Researcher: The target is a bacterial HigA family addiction module antidote protein: MVRIPTHRQPTPPGEMLLEEFLLPMSITQRQLADAIHVPYQRINEIVNGRRGITPATALRLAKFFEVSPDFWMNLQLRWDLYQAQQSESHGLQNNKKQGACPHRQNSKWQFW

The starting antibody Fv is: VH: QVQLVQSGAEVKKPGASVKVSCRASGYTFTNHGLHWVRQAPGQGLEWMGWSFPKDGRTNYTQKFQGRVTLTTDTSINTAYMELSRLRPDDTAVYYCARFRIYGDDDDDKNPWGQGTLVTVSS VL: QSVLTQPPSASGSPGQSVTISCTGTSNMTDFFVFLSWYQHHPGKAPKLMIYEVSKRPSGVPDRFSGSKSGNTASLTVSGLQAEDEADYYCNSLYKPYTWVFGGGTKLTVL

The predicted pose of the binder on its target:
């Protein structure tokens, strides 16, 4: 289950790519783009927060960095849900949670 | 001007430790991984690892199996490589270097330190 | 497991061309965007001659050139001069978090 931060902004996926991978490893955005066969502009927009990581891009990043594709997709999911939470906070207060059922464990699905 | 200046030569006995310093100037120290490379007599260049000064993360080859410790002190723009349990085959010239050759910005340099000879002999 | 393989030596007469190879395993071909060539004179720090397979840093003479074919990169030194006598190393990302050097090639100018 993906945990959604409620008190802090999660790390943007592009910031994770830049700060945790490219800068420590001495890799430029152009070198990465070339290595995973995508346009430089796509990597630049991801790093600058103007473009999200799609499943196709996540697969290429995962292959290159030898991490699971869900590492990148979970980063993007946490970011997108947090942003949606901030913009939808009024409407979400009106949604009801599903109540407990006497015949099952009280486990709640928390999508957001 | 971008510079990496290393500490002077060291002579050590087997079993000891050595700590080599690498002082950086002329660039934003925290924005770049710093790499360590050595060359033993008659051998080629061997990459040892990197440290990232912003948060102290490191990565290095398995060959050094917990014998190497890479640290940084951002208050004085200095990186350190400590190698413990020295053996005679650790005799080498040790270099620090910044491997980011060309980037999106003005950081297009590839500076190397001048090298530090570490001699390990009984 | 293989790494970057270079011939141990190469030689040429002044004015000739010499080519030094650097061969990785087939799974390294996608990392060759990270491939660089270093010149190393004894007693000095290594000097970058070629980066990203074929690009020259400012100040490197155009008689130094790089290329690749498949899993082999090549450094060519044309118009060979006495000062070109040195050790030459290829260097690349080996795994996403590590770097590797080739074994080095001693270039002798006859």
């Amino acid at each position: 289950m993906v945990r959604i931060p409620t008190h802090r902004q999660p790390t943007p996926p592009g910031e994770m790519l830049l700060e945790e991978f490219l800068l420590p490893m001495s890799i430029t955005q152009r070198q990465l783009a070339d290595a995973i066969h995508v346009p430089y502009q796509r990597i630049n927009e991801i790093v600058n927060g103007r473009r999200g990581i799609t499943p196709a891009t996540a697969l290429r990043l995962a292959k290159f960095f030898e991490v699971s594709p869900d590492f990148w997709m979970n980063l993007q999911l946490r970011w997108d849900l947090y942003q949606a939470q901030q913009s939808e906070s009024h409407g979400l207060q009106n949604n009801k949670k599903q109540g407990a059922c006497p015949h099952r464990q009280n486990s709640k699905w928390q999508f957001w | 001007q971008v510079q990496l200046v290393q500490s002077g030569a060291e002579v050590k006995k087997p079993g000891a430790s050595v700590k080599v310093s690498c002082r950086a100037s002329g660039y934003t120290f925290t924005n770049h991984g710093l790499h360590w490379v050595r060359q033993a007599p008659g051998q080629g260049l061997e990459w040892m690892g990197w440290s990232f000064p912003k948060d102290g993360r490191t990565n290095y080859t398995q060959k050094f199996q917990g014998r190497v410790t890479l640290t940084t002190d951002t208050s004085i723009n200095t990186a350190y490589m400590e190698l413990s349990r020295l053996r005679p085959d650790d005799t080498a010239v040790y270099y620090c270097a910044r491997f980011r050759i060309y980037g999106d910005d003005d950081d297009d340099k590839n500076p190397w330190g001048q090298g530090t000879l570490v001699t390990v002999s009984s | 497991q293989s790494v970057l393989t270079q011939p141990p030596s190469a030689s040429g007469s002044p004015g000739q061309s010499v080519t030094i190879s650097c061969t990785g395993t087939s799974n390294m071909t996608d990392f060759f965007v990270f491939l660089s060539w270093y010149q190393h004179h004894p007693g000095k720090a290594p000097k970058l001659m070629i980066y990203e397979v074929s690009k020259r840093p400012s100040g490197v003479p155009d008689r130094f050139s790089g290329s690749k074919s498949g899993n082999t990169a090549s450094l060519t030194v044309s118009g060979l001069q006495a000062e070109d006598e040195a050790d030459y190393y290829c260097n690349s990302l080996y795994k996403p978090y590590t770097w590797v050097f080739g074994g080095g090639t001693k270039l002798t100018v006859l």

Modeller: Every structure and outcome here comes from computational prediction, with nothing measured in a lab.

Researcher: Numbering each chain sequentially, with H: for heavy, L: for light and no prefix for target residues, the first step is L:Y97G. This CDR-L3 tyrosine rests against Phe21 and Met25. What happens?

Modeller: The mutant is predicted to bind worse, with no reliable pose. In this starting design, the ring probably provides needed hydrophobic contact. The original stays as the template, the design we build on.

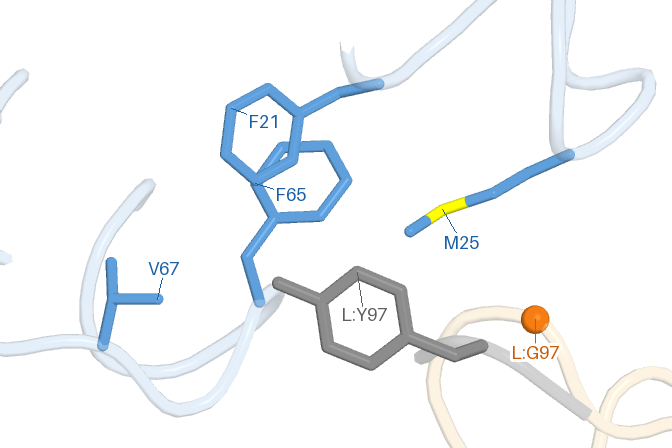
L:Y97G near Phe21, Met25 and Phe65, with the old side chain gray, the new one orange and target residues blue. These views use one predicted model apiece and draw its polar contacts as dashes; the text counts only contacts that most of the models share.

Researcher: What about H:F99G/L:D30Y? H:Phe99 only grazes Ser26, and L:Asp30 brushes Ala35 and His37.

Modeller: Predicted binding is weaker, and the pose is uncertain. Such marginal contacts don't explain the loss, though glycine might loosen the base of CDR-H3. Neither mutation stays.

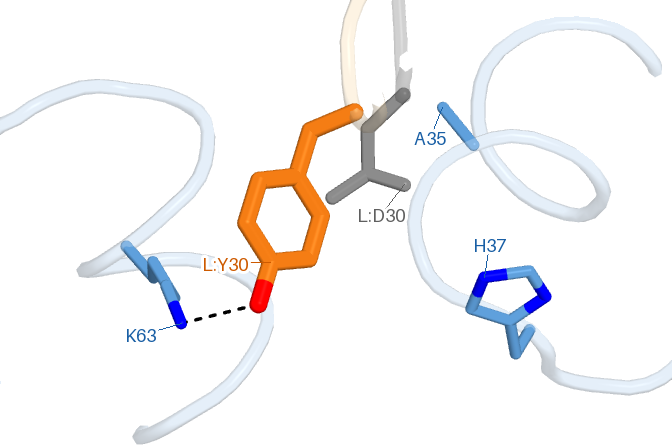
L:D30Y near Ala35, His37 and Lys63.

Researcher: Next is H:D104T/L:D30Y/L:V33N/L:P96H. H:Asp104 hydrogen-bonds to Gln29, and L:Asp30 is peripheral. L:Val33 lies against Gln31, Asp34 and Ala35, and L:Pro96 against Phe64, Phe65 and Glu66.

Modeller: That is a poorer predicted binder, again without a dependable pose. Making two nonpolar contact residues polar may hurt, but the effects can't be separated. The template stands.

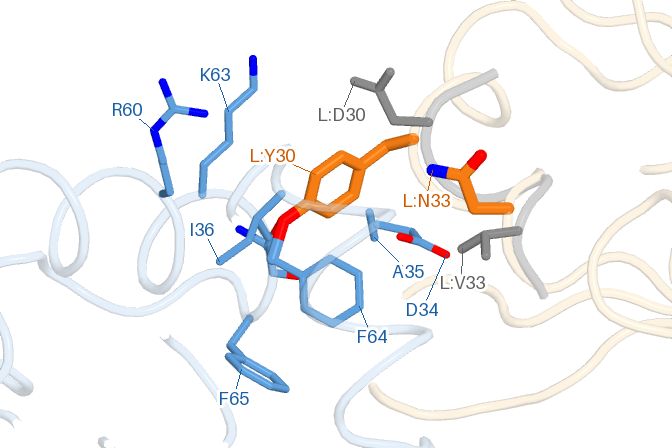
L:D30Y/L:V33N near Asp34, Ala35, Lys63 and Phe64.

Researcher: And H:G33S alone? That CDR-H1 glycine makes a backbone-to-backbone hydrogen bond with Leu23.

Modeller: It is predicted to bind far better and becomes the template. H:Ser33 hydrogen-bonds to the backbone of Pro24 instead. L:Trp99 gains packing against Ser26 and Ile27, while L:Leu93 and L:Pro96 lose theirs with Phe64. A small hydroxyl can reach an exposed carbonyl at a helix end, which probably helps seat the antibody.

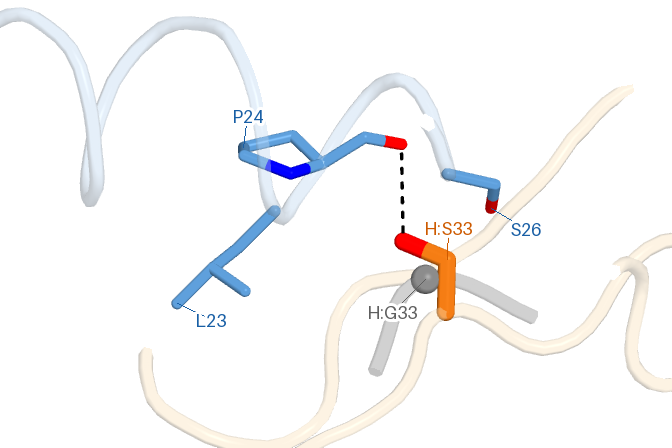
H:G33S near Leu23, Pro24 and Ser26.

Researcher: Consider H:Y102F/L:D30G/L:F34W/L:Y97W. H:Tyr102 and L:Asp30 hardly reach the target. L:Phe34 nestles among Ile27, Gln31, Ala35 and Phe64, while L:Tyr97 now contacts Met25 and hydrogen-bonds to the Glu20 backbone.

Modeller: Predicted binding is much weaker, so all are dropped. No trustworthy pose emerges. Tryptophan may be too large for the space L:Phe34 fills, though any of the mutations could contribute.

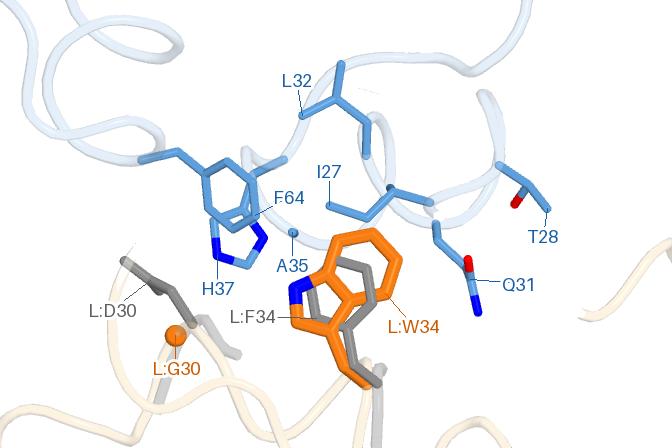
L:F34W/L:D30G near Ile27, Gln31, Ala35 and Phe64.

Researcher: How does H:G103D/H:D108Y fare? Neither CDR-H3 residue has a lasting target contact.

Modeller: The pair gives a better predicted binder, and both enter the template. H:Asp103 just reaches Thr28, Arg30 and Tyr40, while H:Tyr108 makes no consistent contact. An acid near Arg30 could be favorable, or the loop's shape could change. These faint contacts don't settle it.

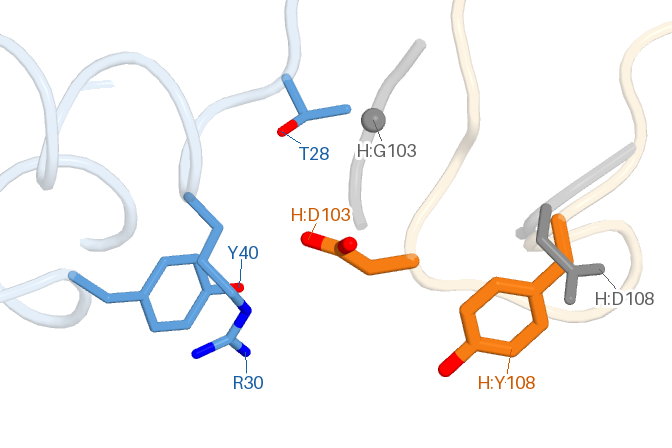
H:G103D/H:D108Y with Thr28, Arg30 and Tyr40, the old binder overlaid on the new pose.

Researcher: Now H:W50M/H:R100T/L:V33L/L:P96F. H:Trp50 sits against Pro24. H:Arg100 runs along Leu23, Ser26 and Ile27, hydrogen-bonding to the Ile27 backbone. L:Val33 meets Gln31, Asp34 and Ala35, and L:Pro96 meets Phe65 and Glu66.

Modeller: This one is predicted to bind far worse, and the template is unchanged. H:Thr100 loses hold of the target, H:Met50 and L:Phe96 only skim it, and L:Leu33 retains Asp34 and Ala35 but not Gln31. Packing thins at several sites together, which likely accounts for the drop.

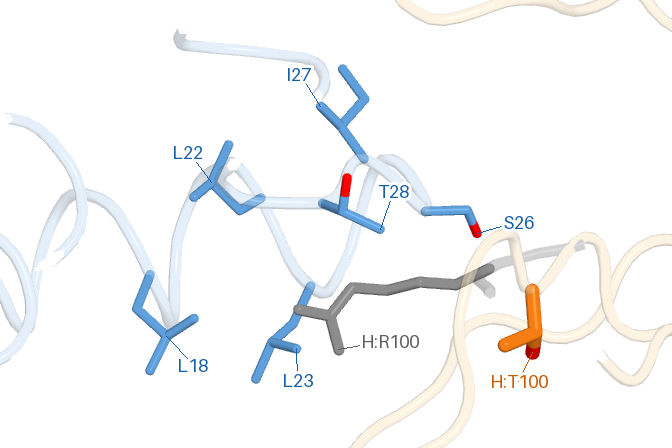
H:R100T near Leu23, Ser26 and Ile27.

Researcher: Take H:S33I/H:W50I/H:R57W/H:F99N. H:Ser33 and H:Trp50 both engage Pro24, and H:Phe99 grazes Ser26. H:Arg57 touches Pro24, salt-bridges Glu20 and hydrogen-bonds to the Glu19 and Glu20 backbones.

Modeller: Predicted binding weakens, so none is adopted. H:Ile33 and H:Trp57 pack against Pro24 without the old polar bonds, H:Ile50 scarcely reaches it, and H:Asn99 leans on Ser26. Hydrogen bonds from H:His35 to Ser26 and from L:Trp99 to the Met25 backbone also vanish. New contacts, including a salt bridge from L:Asp30 to Lys63, apparently don't compensate.

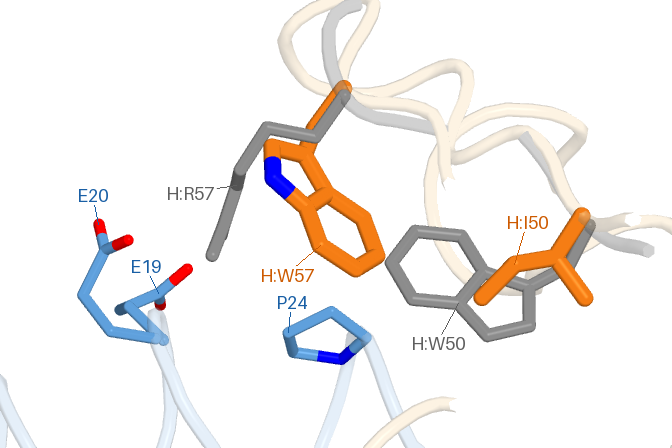
H:R57W/H:W50I near Glu19, Glu20 and Pro24.

Researcher: What does H:R100N do by itself? The arginine spans Leu23, Ser26 and Ile27.

Modeller: It makes a poorer predicted binder and is set aside. H:Asn100 touches Ser26 and hydrogen-bonds to its backbone and to Gln31, but gives up Leu23 and Ile27. L:Tyr97 also loses its bond to Glu20. Arginine's long aliphatic stem probably covers this surface better than a short polar side chain, which fits the threonine result too.

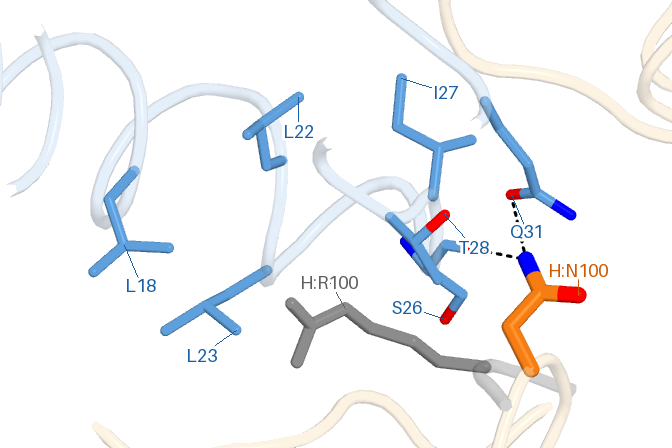
H:R100N near Leu23, Ser26, Ile27 and Gln31.

Researcher: Then L:E52H/L:L93V? L:Glu52 in CDR-L2 hydrogen-bonds to Gln31, and L:Leu93 contacts Met25.

Modeller: Together they are predicted to bind worse, leaving the template as it is. L:His52 lies against Arg30 and Gln31 and hydrogen-bonds to Asp34, while L:Val93 touches Ile27 instead of Met25. L:Lys55 ends up near Arg30, so removing an acid may leave repulsion between positive charges, though the shorter valine could also matter.

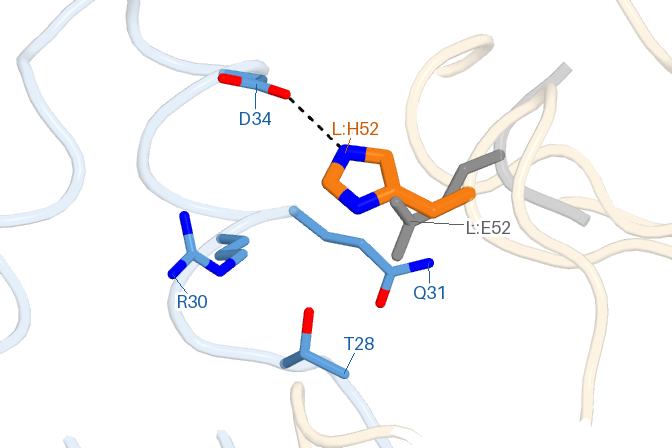
L:E52H near Arg30, Gln31 and Asp34.

Researcher: What of H:R57S/L:P96Y? The CDR-H2 arginine engages Glu19, Glu20 and Pro24, and the proline Phe65 and Glu66.

Modeller: Predicted binding is weaker, and neither is retained. H:Ser57 makes no lasting contact, and L:Tyr96 only brushes Glu66. Serine may be too short to reach, and tyrosine may not fit where the compact proline does. Either could be responsible.

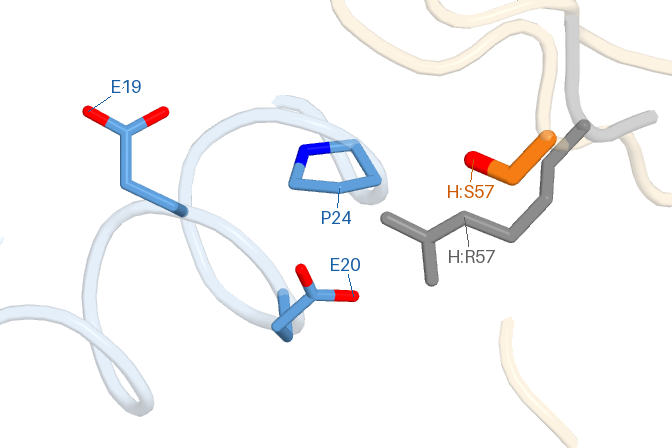
H:R57S near Glu19, Glu20 and Pro24.

Researcher: Next comes H:D55N/L:F31Y/L:F32M/L:Y97G. H:Asp55 sits near the similarly charged Glu20. L:Phe31 contacts Phe64, L:Phe32 has no steady partner, and L:Tyr97 still engages Glu20 and Met25.

Modeller: This combination is predicted to bind better and becomes the template. H:Asn55 removes a likely repulsion, and L:Tyr31 keeps the Phe64 packing while adding a hydrogen bond to its backbone. L:Met32 stays off the target. L:Gly97 hardly touches Met25, but H:Trp50 and L:Pro96 now pack there as L:Leu93 shifts to Ile27. L:Y97G alone weakened predicted binding at the start, so its effect may depend on context, or the other mutations may outweigh it.

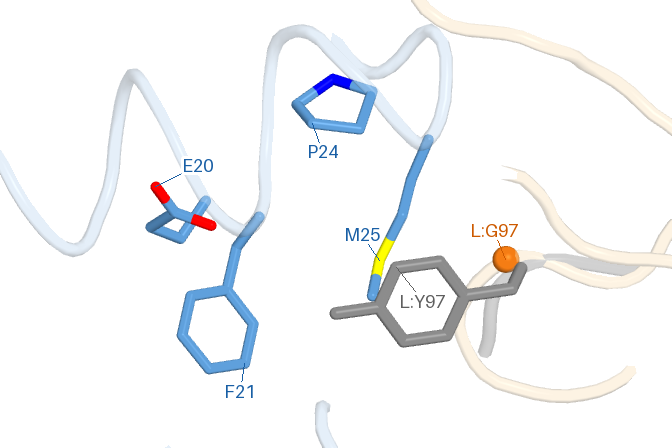
L:Y97G near Glu20, Phe21, Pro24 and Met25.

Researcher: Suppose we restore starting residues with H:S33G/H:D103G/L:Y31F/L:G97Y. H:Ser33 and L:Tyr31 bond to the Pro24 and Phe64 backbones, H:Asp103 now rests against Thr28 and Arg30, and L:Gly97 grazes Met25.

Modeller: The result is a much poorer predicted binder, so the template holds. Those hydrogen bonds and the position 103 contacts disappear, as does the bond from L:Glu52 to Gln31. H:Gly33 returns to Leu23, and L:Tyr97 packs against Phe21, Met25 and Phe65, evidently without making up the difference. Losing the serine is a plausible cause, given its effect alone.

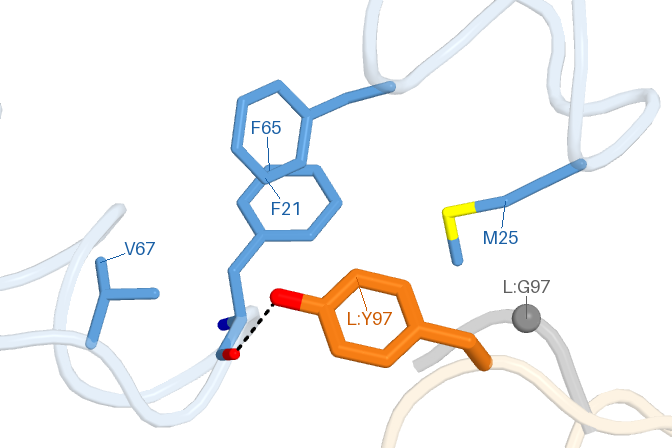
L:G97Y near Phe21, Met25 and Phe65.

Researcher: And H:R57M alone? The arginine still salt-bridges Glu20 and hydrogen-bonds to its backbone.

Modeller: Predicted binding is about the same, so arginine stays. H:Met57 packs against Pro24, while H:Asp103 gains contact with Gln29 and L:Asp30 hydrogen-bonds to His37. The salt bridge seems dispensable in this template, perhaps because these contacts replace it.

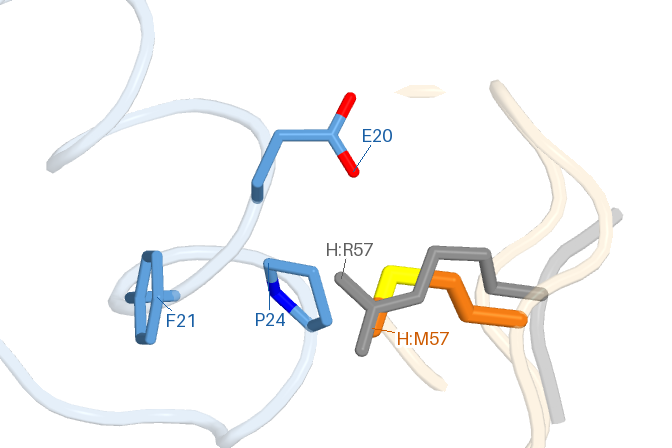
H:R57M near Glu20, Phe21 and Pro24.

Researcher: How about H:N55K/H:D103N/L:Y31M/L:P96A? H:Asn55 brushes Glu19 and Glu20, H:Asp103 meets Thr28 and Arg30, L:Tyr31 bonds to Phe64, and L:Pro96 contacts Met25, Phe65 and Glu66.

Modeller: That design is predicted to bind worse and is discarded. H:Lys55 rests against Glu19 but forms no salt bridge. L:Met31 keeps Phe64 without the hydrogen bond, and H:Asn103 and L:Ala96 make only glancing contact. Several small losses probably add up.

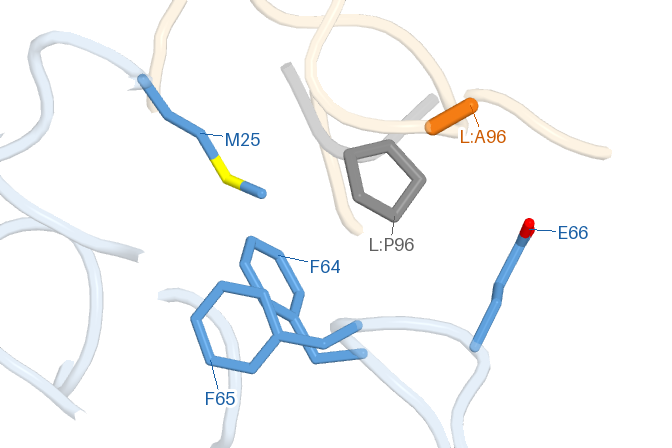
L:P96A near Met25, Phe65 and Glu66.

Researcher: What happens with H:Y102D/H:N110V? Neither CDR-H3 residue consistently touches the target.

Modeller: Predicted binding is essentially unchanged, and the template stays. The replacements make no lasting contact either, which likely explains the tolerance.

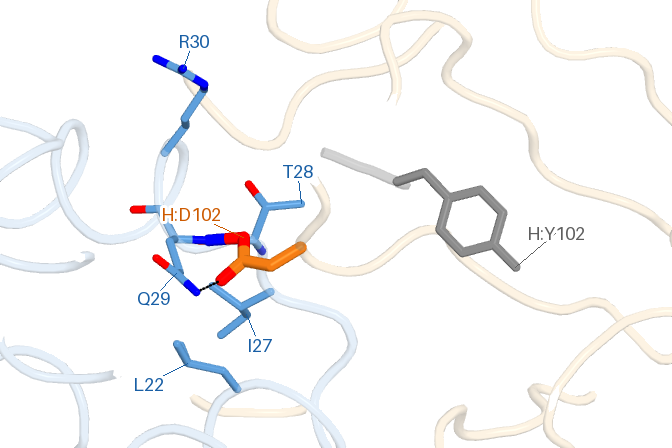
H:Y102D near Ile27, Gln29 and Arg30, the old binder overlaid on the new pose.

Researcher: Which design is best overall?

Modeller: The one carrying H:G33S/H:D55N/H:G103D/H:D108Y/L:F31Y/L:F32M/L:Y97G. It has a confidently modelled interface and is predicted to bind far better than the start: VH: QVQLVQSGAEVKKPGASVKVSCRASGYTFTNHSLHWVRQAPGQGLEWMGWSFPKNGRTNYTQKFQGRVTLTTDTSINTAYMELSRLRPDDTAVYYCARFRIYDDDDDYKNPWGQGTLVTVSS VL: QSVLTQPPSASGSPGQSVTISCTGTSNMTDYMVFLSWYQHHPGKAPKLMIYEVSKRPSGVPDRFSGSKSGNTASLTVSGLQAEDEADYYCNSLYKPGTWVFGGGTKLTVL

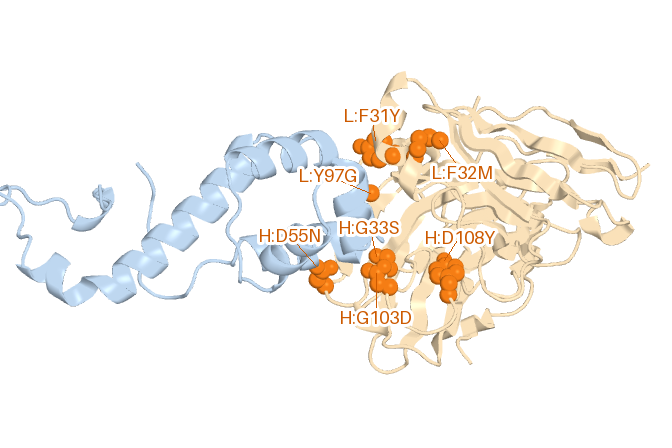
The final complex, with the target pale blue, the binder pale orange and side chains that differ from the start as orange spheres.

Researcher: So what does this target want from a binder?

Modeller: The predictions favor close packing and well-placed hydrogen bonds along its Leu23 to Ile27 stretch. The clearest preferences are serine at H:33, bonding to the Pro24 backbone, and a long arginine at H:100 beside Ser26. Around them, H:Trp50 and H:Phe52 cover Pro24, and H:His35 bonds to Ser26.

On the hydrophobic patch around Met25, Ile27, Phe64 and Phe65, they favor L:Phe34, L:Leu93, a compact L:Pro96 and L:Tyr31 with its backbone hydrogen bond. At the edges, they favor acids at H:103 and L:52 near Arg30 and Gln31, and a neutral H:55 near Glu20. The final model also pairs H:Lys54 with Glu19 and L:Asp30 with Lys63. These preferences are less certain, since none was tested alone. H:57 accepts arginine or methionine, while the value of glycine at L:97 remains unresolved.

The predictions argue against shortening H:100 or returning H:33 to glycine and, more tentatively, against shrinking H:Trp50, enlarging L:Phe34 or replacing L:Pro96.